# Reading an antibody interface on a Campylobacter glycosyltransferase

The target is a Campylobacter glycosyltransferase family 2 protein, or possibly one domain of it: MAYCLMLNLDCDASVKKYDVSIIVPVYNVENFIEKCATSLMKQDYESIEFIFVNDCTPDKSMEVLQQTLNKYPNRKDDVKIIKNQQNSGSSITRQNGLNIANGEYITFFGLR

The starting binder is an antibody Fv: VH: QVQLQQSGADLVRPGASVKLSCTASGFDITLYDLHWVKQRPEQGLEWIGRIDAGSRETKYAPKFQDKATLTADTSSNTAYLQLSSLTSEDTAVYYCGRMWYDDSWGQGTTLTVSS VL: DIVMTQSQKLMSTSVGDRVSITCKASQIIRNNIAWYQQKPGQSPKPLIYLRSIRHTGVPDRFTGSGSGTDFTLTINNVQSDDLADYFCLQHSRSSTTFGAGTKLELK

Predicted complex (target, then binder):
Amino acid sequence: MAYCLMLNLDCDASVKKYDVSIIVPVYNVENFIEKCATSLMKQDYESIEFIFVNDCTPDKSMEVLQQTLNKYPNRKDDVKIIKNQQNSGSSITRQNGLNIANGEYITFFGLR
Amino acid sequence: QVQLQQSGADLVRPGASVKLSCTASGFDITLYDLHWVKQRPEQGLEWIGRIDAGSRETKYAPKFQDKATLTADTSSNTAYLQLSSLTSEDTAVYYCGRMWYDDSWGQGTTLTVSS
Amino acid sequence: DIVMTQSQKLMSTSVGDRVSITCKASQIIRNNIAWYQQKPGQSPKPLIYLRSIRHTGVPDRFTGSGSGTDFTLTINNVQSDDLADYFCLQHSRSSTTFGAGTKLELK
């Protein structure tokens, strides 16, 4: 999926904590999410919020994600995890991540 | 099906210590923080602290640092809350739980401290 | 420590009403706020996390909102089953603090 930085129109500069929020939809990616999460956790830039949105994945994606995140305790406070009420597809999943993002800029990271 | 099963009600004397248990099923406690919360009768909720059972790292609310000790036994998938030097102020229901997006709470353990 | 203040301890309402329960933080917090519901003799039930995300199974008549230090749980079309205590909280891996609670009762 395309990865554009977009300005977070809901971000009040007086309450901003992060420069960038990276939103990662999660559905049926158990074979890919470890490599993705590892590369995200290894980012040198500090002011990044990571938002993983579970679109009711039926596989082990979330267990693999949690195991991976636990290897990077210095970044765990920068991670948010949310879950959709039901499998909703990529557009709704990205919107749900955007709704809670605290970064000045938003980017979406697609695994598929 | 994530479940947290807490130990049964306990009646203890002032000055004693007690160890309350919280056994997880449906998930591995080493993957998540486990939180403990106190609720005195007819009162609100107070956070005691949390434990990362994988690393054994703990954090405590300031008022519980000298009262509570959080431990875990990963082989039995069980977390523990130990309370020391019990007084009547420790009479409460104690809950254990996960607080992430997939919250799950135990049924609570009633502790009564009575002379 | 962040103090969470629920200034109204008791609110009276009628079935069908819209109710807003407020919570003020002692300092600016982002979206690390949640709401729990508790009925007598029961464990707290999570309603809202990250300010506005409903937990699985929570009816959409429960909505969370707010920013800065001021946060609100809104219950639209109140049902008799919604009569309970409601607690706000801020939470992180380093600390969690609860408001004192707001009891919602029927007029």

Binder residues carry HC or LC, for heavy or light chain, and residues without a prefix belong to the target. Numbering runs sequentially along each chain and follows no antibody scheme.

The site centers on a target strand running from V79 to K83. On one side, the heavy chain meets the helix bearing Q66 and N70. On the other, the light chain reaches I100 and the loop around V15. All structures and binding effects here come from computation, not experiment.

## The central strand and the I100 patch

Step 1 tries HC Y101R + LC L50S + LC R93K. HC Y101 rests on I81, I82 and K83, LC L50 touches K80 and I100, and LC R93 sits near the like-charged K76. The change sharply decreases predicted affinity. The variant cannot be placed reliably on the target, so its contacts are unknown. Trading two packing side chains for polar ones may undermine the center of the interface.

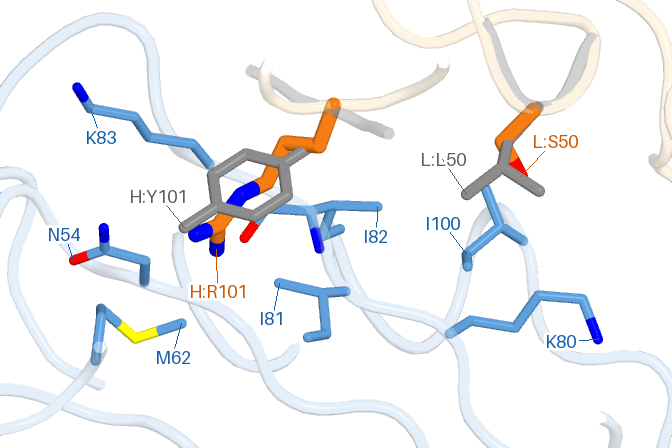
HC Y101R + LC L50S, overlaid on the earlier pose near K80 to K83 and I100, with old side chains gray, new ones orange and target residues blue. These views use one predicted model apiece and draw its polar contacts as dashes; the description keeps to bonds found in a majority of the models.

Step 2 makes LC S52I, at a serine with no lasting target contact. The substitution is predicted to be favorable for binding, and the variant becomes the running best. Isoleucine settles against N99 and I100, although LC I28 lets go of V15. The gain probably comes from burying more nonpolar surface on this helix.

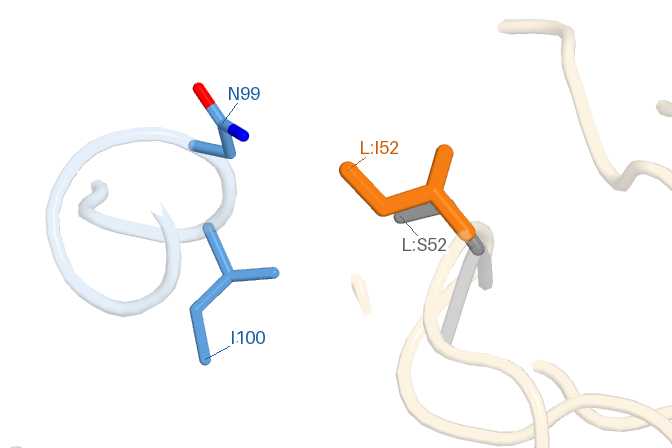
LC S52I beside N99 and I100.

## The N70 helix and the outer loops

Step 3 combines HC L31Q + LC Y49W + LC H55Q. HC L31 lies against E63 and Q67, LC Y49 covers I82 and hydrogen-bonds to the K83 backbone, and the LC H55 backbone bonds to Q85. Placed in the running best, the set seems strongly unfavorable to modelled binding. HC Q31 adds a bond to N70 but loses the leucine's packing. LC W49 touches I81 and I82 without bonding to K83, while the Q85 bond survives. The new contacts apparently cannot repay those lost.

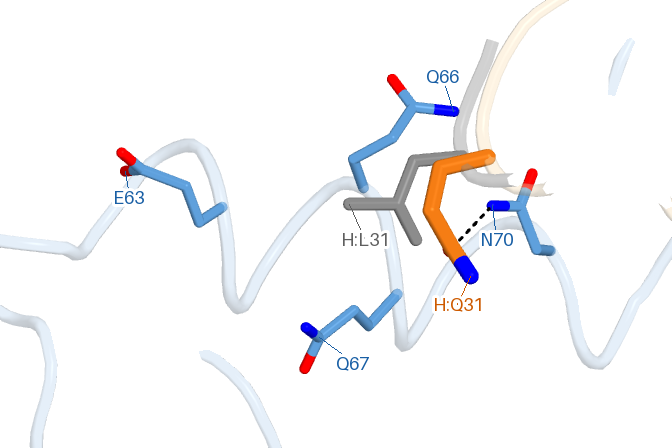
HC L31Q with E63, Q66, Q67 and N70.

Step 4 pairs LC N32F + LC H55K. The asparagine touches S14, and the histidine has its backbone bond to Q85. Relative to the running best, computed binding deteriorates greatly. No dependable bound arrangement emerges, leaving the cause open. A ring crowding the S14 loop and an unwelcome positive charge are both possible.

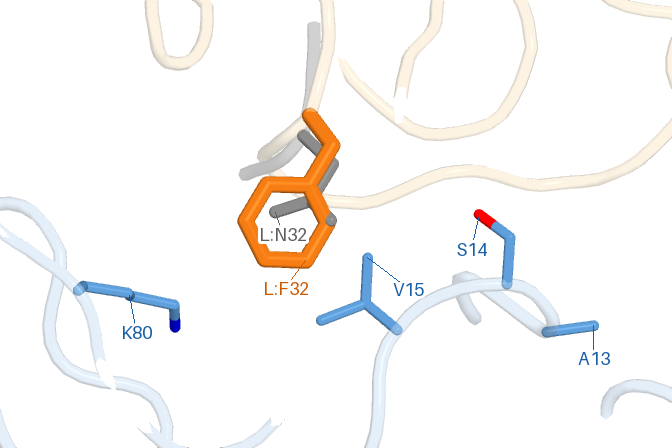
LC N32F near A13, S14, V15 and K80.

Step 5 introduces HC G54Y + LC S95Y. The glycine has no steady partner, and the serine only grazes D12. The change increases predicted affinity, and both substitutions are carried forward. HC Y54 leans on N70, while LC Y95 still only grazes D12. A backbone bond to N70 shifts from HC L31 to HC T30, and LC R93 gains a salt bridge with D77. Filling the space beside N70 is a plausible explanation, though neither tyrosine is tested alone.

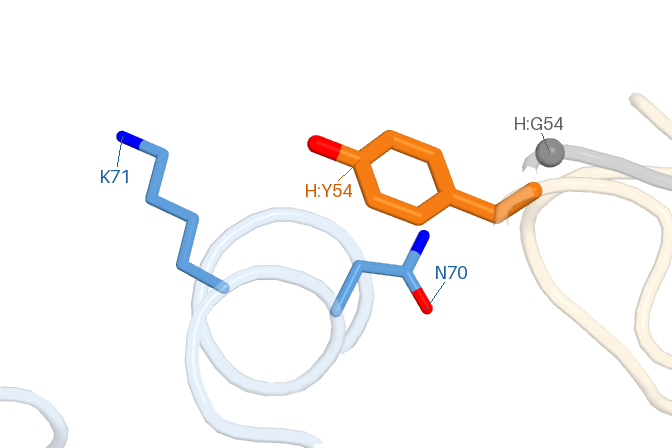
HC G54Y beside N70 and K71.

## Around K80 and the S14 loop

Step 6 tests HC W100T, where the CDR-H3 tryptophan rests against K80. The substitution is computed to be roughly neutral for binding, and tryptophan stays. Threonine holds no steady contact, while HC Y101 picks up M62. Either the large ring contributes little in this design or its neighbor compensates.

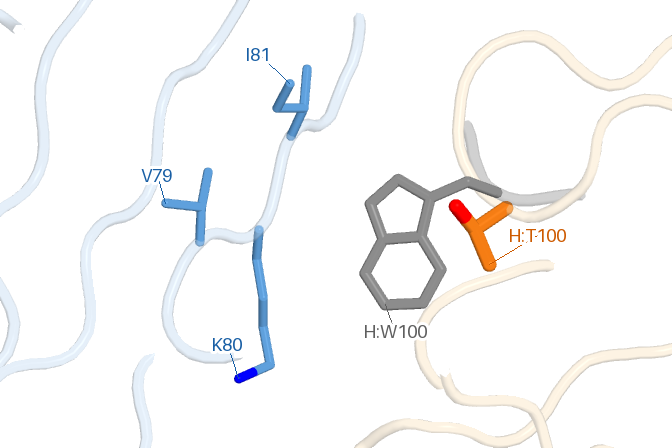
HC W100T with V79, K80 and I81.

Step 7 brings LC R51A + LC H91D + LC S92G. The arginine brushes N99, the histidine brushes S14, and the serine hydrogen-bonds to D12. In the running best, the trio appears highly unfavorable to predicted binding. None of the replacements keeps a steady contact, and LC R30 loses its hold on S14, V15 and N102. A loosened grip on this loop likely outweighs gains elsewhere, including a salt bridge from HC D33 to K76.

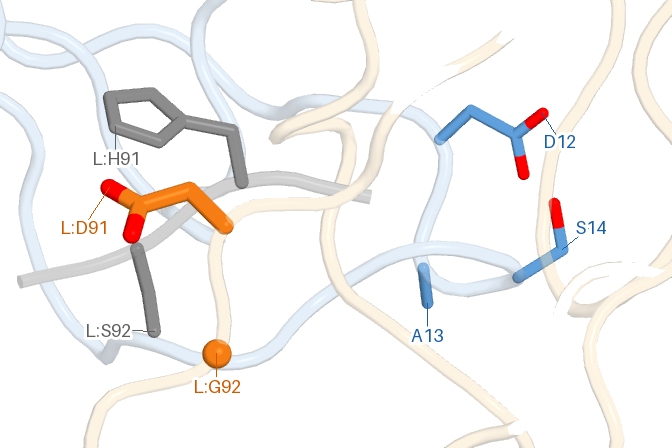
LC H91D + LC S92G beside D12, A13 and S14.

## Along I81, I82 and K83

Step 8 makes HC D102E + LC I53V + LC H55E. The aspartate has no stable contact, the isoleucine touches I82 and I100, and the histidine's backbone bonds to Q85. Relative to the running best, predicted binding improves, and all three are kept.

HC E102 lies along K83 and forms a salt bridge with it, plausibly because glutamate reaches one carbon farther than aspartate. LC V53 retains only I82, LC E55 keeps the Q85 bond, and HC W100 gains packing against L69 and K76. The salt bridge is an attractive explanation, but the substitutions cannot be credited separately.

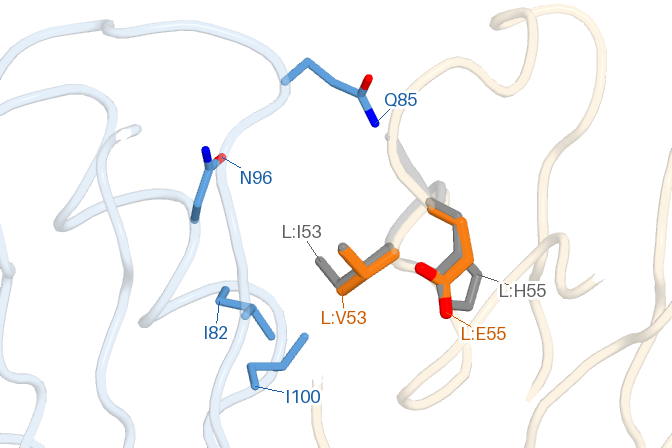
LC I53V + LC H55E with I82, Q85, N96 and I100.

Step 9 tries LC N32D + LC Y49T + LC I52W. The asparagine touches S14, the tyrosine engages I82 and the K83 backbone, and the isoleucine covers N99 and I100. The change greatly decreases expected affinity. LC D32 forms a salt bridge with K17 and LC W52 bonds to the N99 backbone, but the tryptophan gives up I100 and LC T49 has no lasting contact. Bonds from LC R30 and LC Q90 to S14 also vanish. The added polar contacts seem a poor exchange for these anchors.

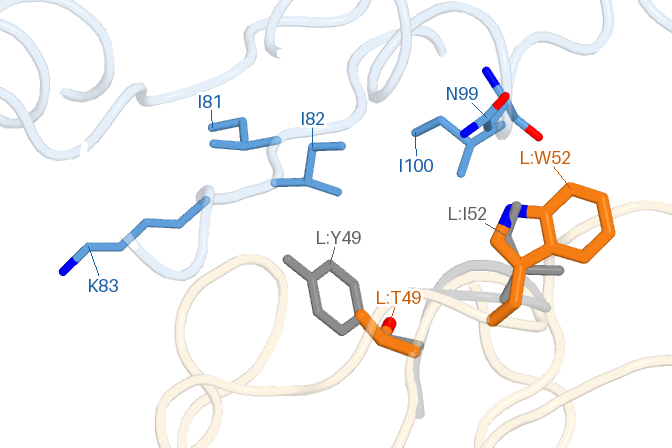
LC Y49T + LC I52W near I81 to K83, N99 and I100.

Step 10 combines HC Y101S + HC E102W + LC S92K. The tyrosine now bonds to N54 and contacts M62, I81 and K83, the glutamate pairs with K83, and the serine bonds to D12. The combination is predicted to be very unfavorable for binding. HC S101 only skims I81, HC W102 touches M62 and K83 but cannot form the salt bridge, and LC K92 finds no partner. Any of these losses could contribute.

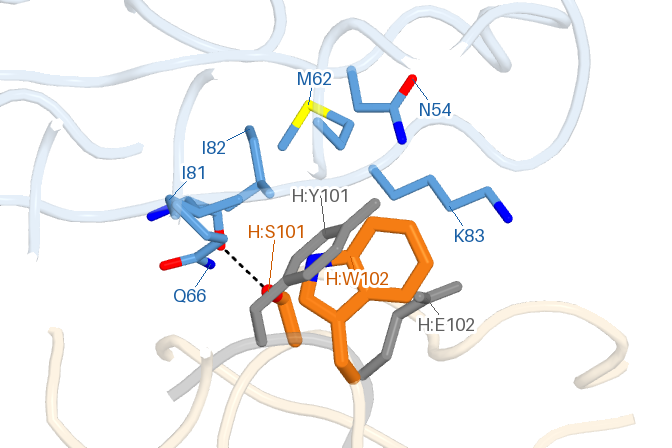
HC Y101S + HC E102W with N54, M62, Q66 and I81 to K83.

Step 11 isolates LC Y49N, at the framework tyrosine that covers I82 and bonds to the K83 backbone. Placed in the running best, it seems unfavorable to computed binding. Asparagine keeps neither contact and is probably too short to reach the strand. Together with the earlier tryptophan and threonine variants, this suggests that the position benefits from a ring with a hydroxyl at its tip.

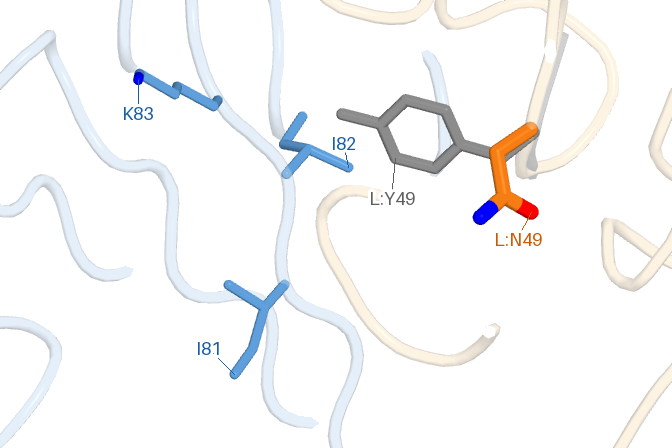
LC Y49N beside I81, I82 and K83.

Step 12 tests HC Y101N alone, replacing the tyrosine that contacts N54, M62, I81 and K83. Against the running best, modelled binding deteriorates. Asparagine retains only I81, and neighboring HC W100 loses L69 and K76. A small amide likely cannot fill the largely nonpolar space between helix and strand.

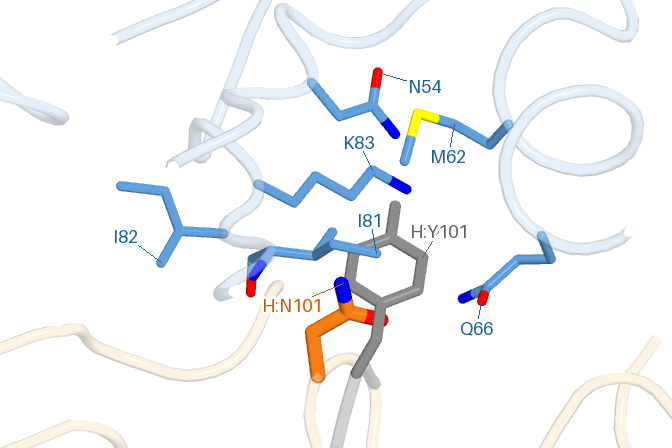
HC Y101N with N54, M62, Q66 and I81 to K83.

Step 13 pairs HC Y101F + LC Q27N. The tyrosine has those same contacts, while the glutamine only brushes V15. The change leaves predicted affinity about the same and is not adopted. Phenylalanine fits against M62, Q66 and I81 without the N54 bond, and LC N27 remains marginal. Set beside the arginine, serine and asparagine variants, this suggests that the ring of HC Y101 matters more than its hydroxyl.

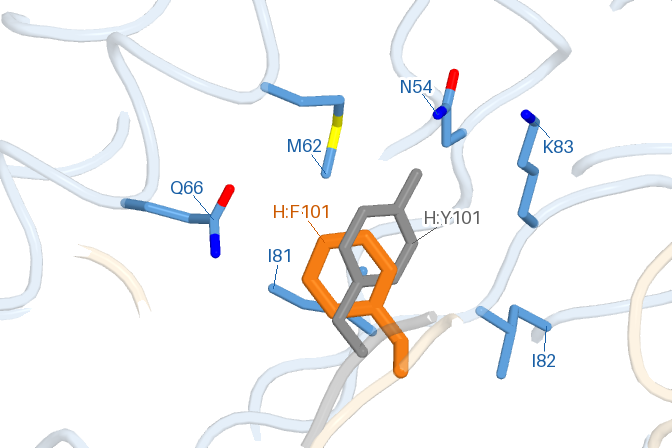
HC Y101F among N54, M62, Q66 and I81 to K83.

## The light chain at D12 and K80

Step 14 introduces HC Y32F + LC R51H + LC S92Q. The tyrosine and arginine lightly touch Q66 and N99, respectively, and the serine bonds to D12. The set is computed to be strongly unfavorable for binding. HC F32 rests on Q66, but neither light chain replacement holds a contact, and HC W100 loses L69 and I81. The missing D12 bond and the disturbed central packing may both matter.

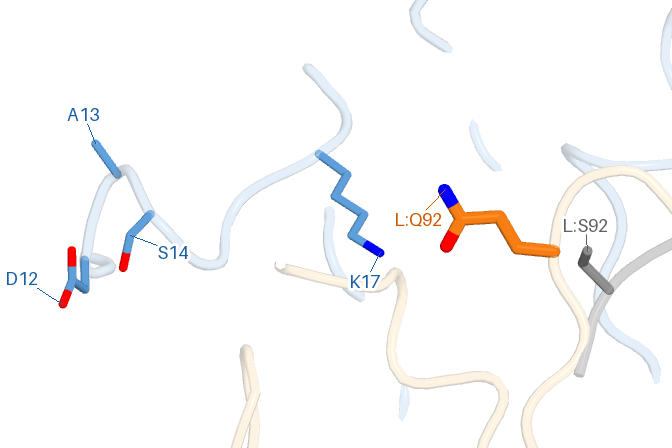
LC S92Q near D12, A13, S14 and K17.

Step 15 makes LC L50D + LC S92V, where the leucine lies against K80 and the serine bonds to D12. In the running best, the pair appears unfavorable to predicted binding. LC D50 forms a salt bridge with K80 and LC V92 touches V15, but the D12 bond is gone and HC W100 loses contacts with L69, K76 and the V79 backbone. One possibility is that stripping water from the aspartate costs more than its salt bridge returns.

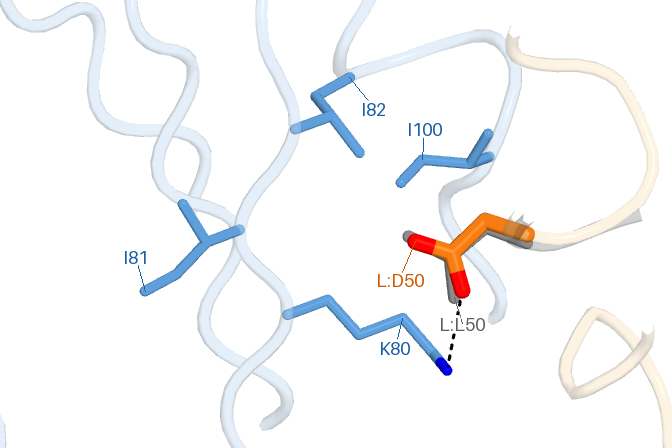
LC L50D with K80, I81, I82 and I100.

## What the target wants from a binder

The best design overall comes from step 8 and carries HC G54Y + HC D102E + LC S52I + LC I53V + LC H55E + LC S95Y. It is predicted to bind far better than the start, with a confidently modelled interface.

Its sequence is: VH: QVQLQQSGADLVRPGASVKLSCTASGFDITLYDLHWVKQRPEQGLEWIGRIDAYSRETKYAPKFQDKATLTADTSSNTAYLQLSSLTSEDTAVYYCGRMWYEDSWGQGTTLTVSS VL: DIVMTQSQKLMSTSVGDRVSITCKASQIIRNNIAWYQQKPGQSPKPLIYLRIVRETGVPDRFTGSGSGTDFTLTINNVQSDDLADYFCLQHSRSYTTFGAGTKLELK

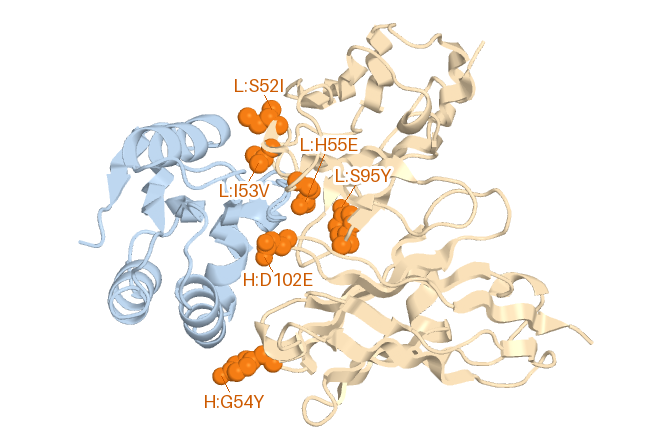
The whole final complex, with the target pale blue, the binder pale orange and side chains that differ from the start as orange spheres.

The predictions favor aromatic side chains against the central strand: tyrosine at LC 49 for I82 and the K83 backbone, and tyrosine or phenylalanine at HC 101 for M62 and I81. They also favor a nonpolar isoleucine at LC 52 against N99 and I100. Single substitutions support the importance of all three positions.

With less certainty, because the evidence comes from combinations, they favor tyrosine at HC 54 beside N70, glutamate at HC 102 for K83, leucine at LC 50 against K80, and a small hydrogen-bonding serine at LC 92 for D12. HC W100 is well packed in the best design, although threonine is tolerated there in an earlier one. Q85 is held through the binder's backbone, so that contact points to no particular side chain.

The predictions argue against replacing the rings at LC 49 and HC 101 with small polar residues, loosening the light chain's hold on the D12 to V15 loop, and giving up established packing for a new hydrogen bond or salt bridge.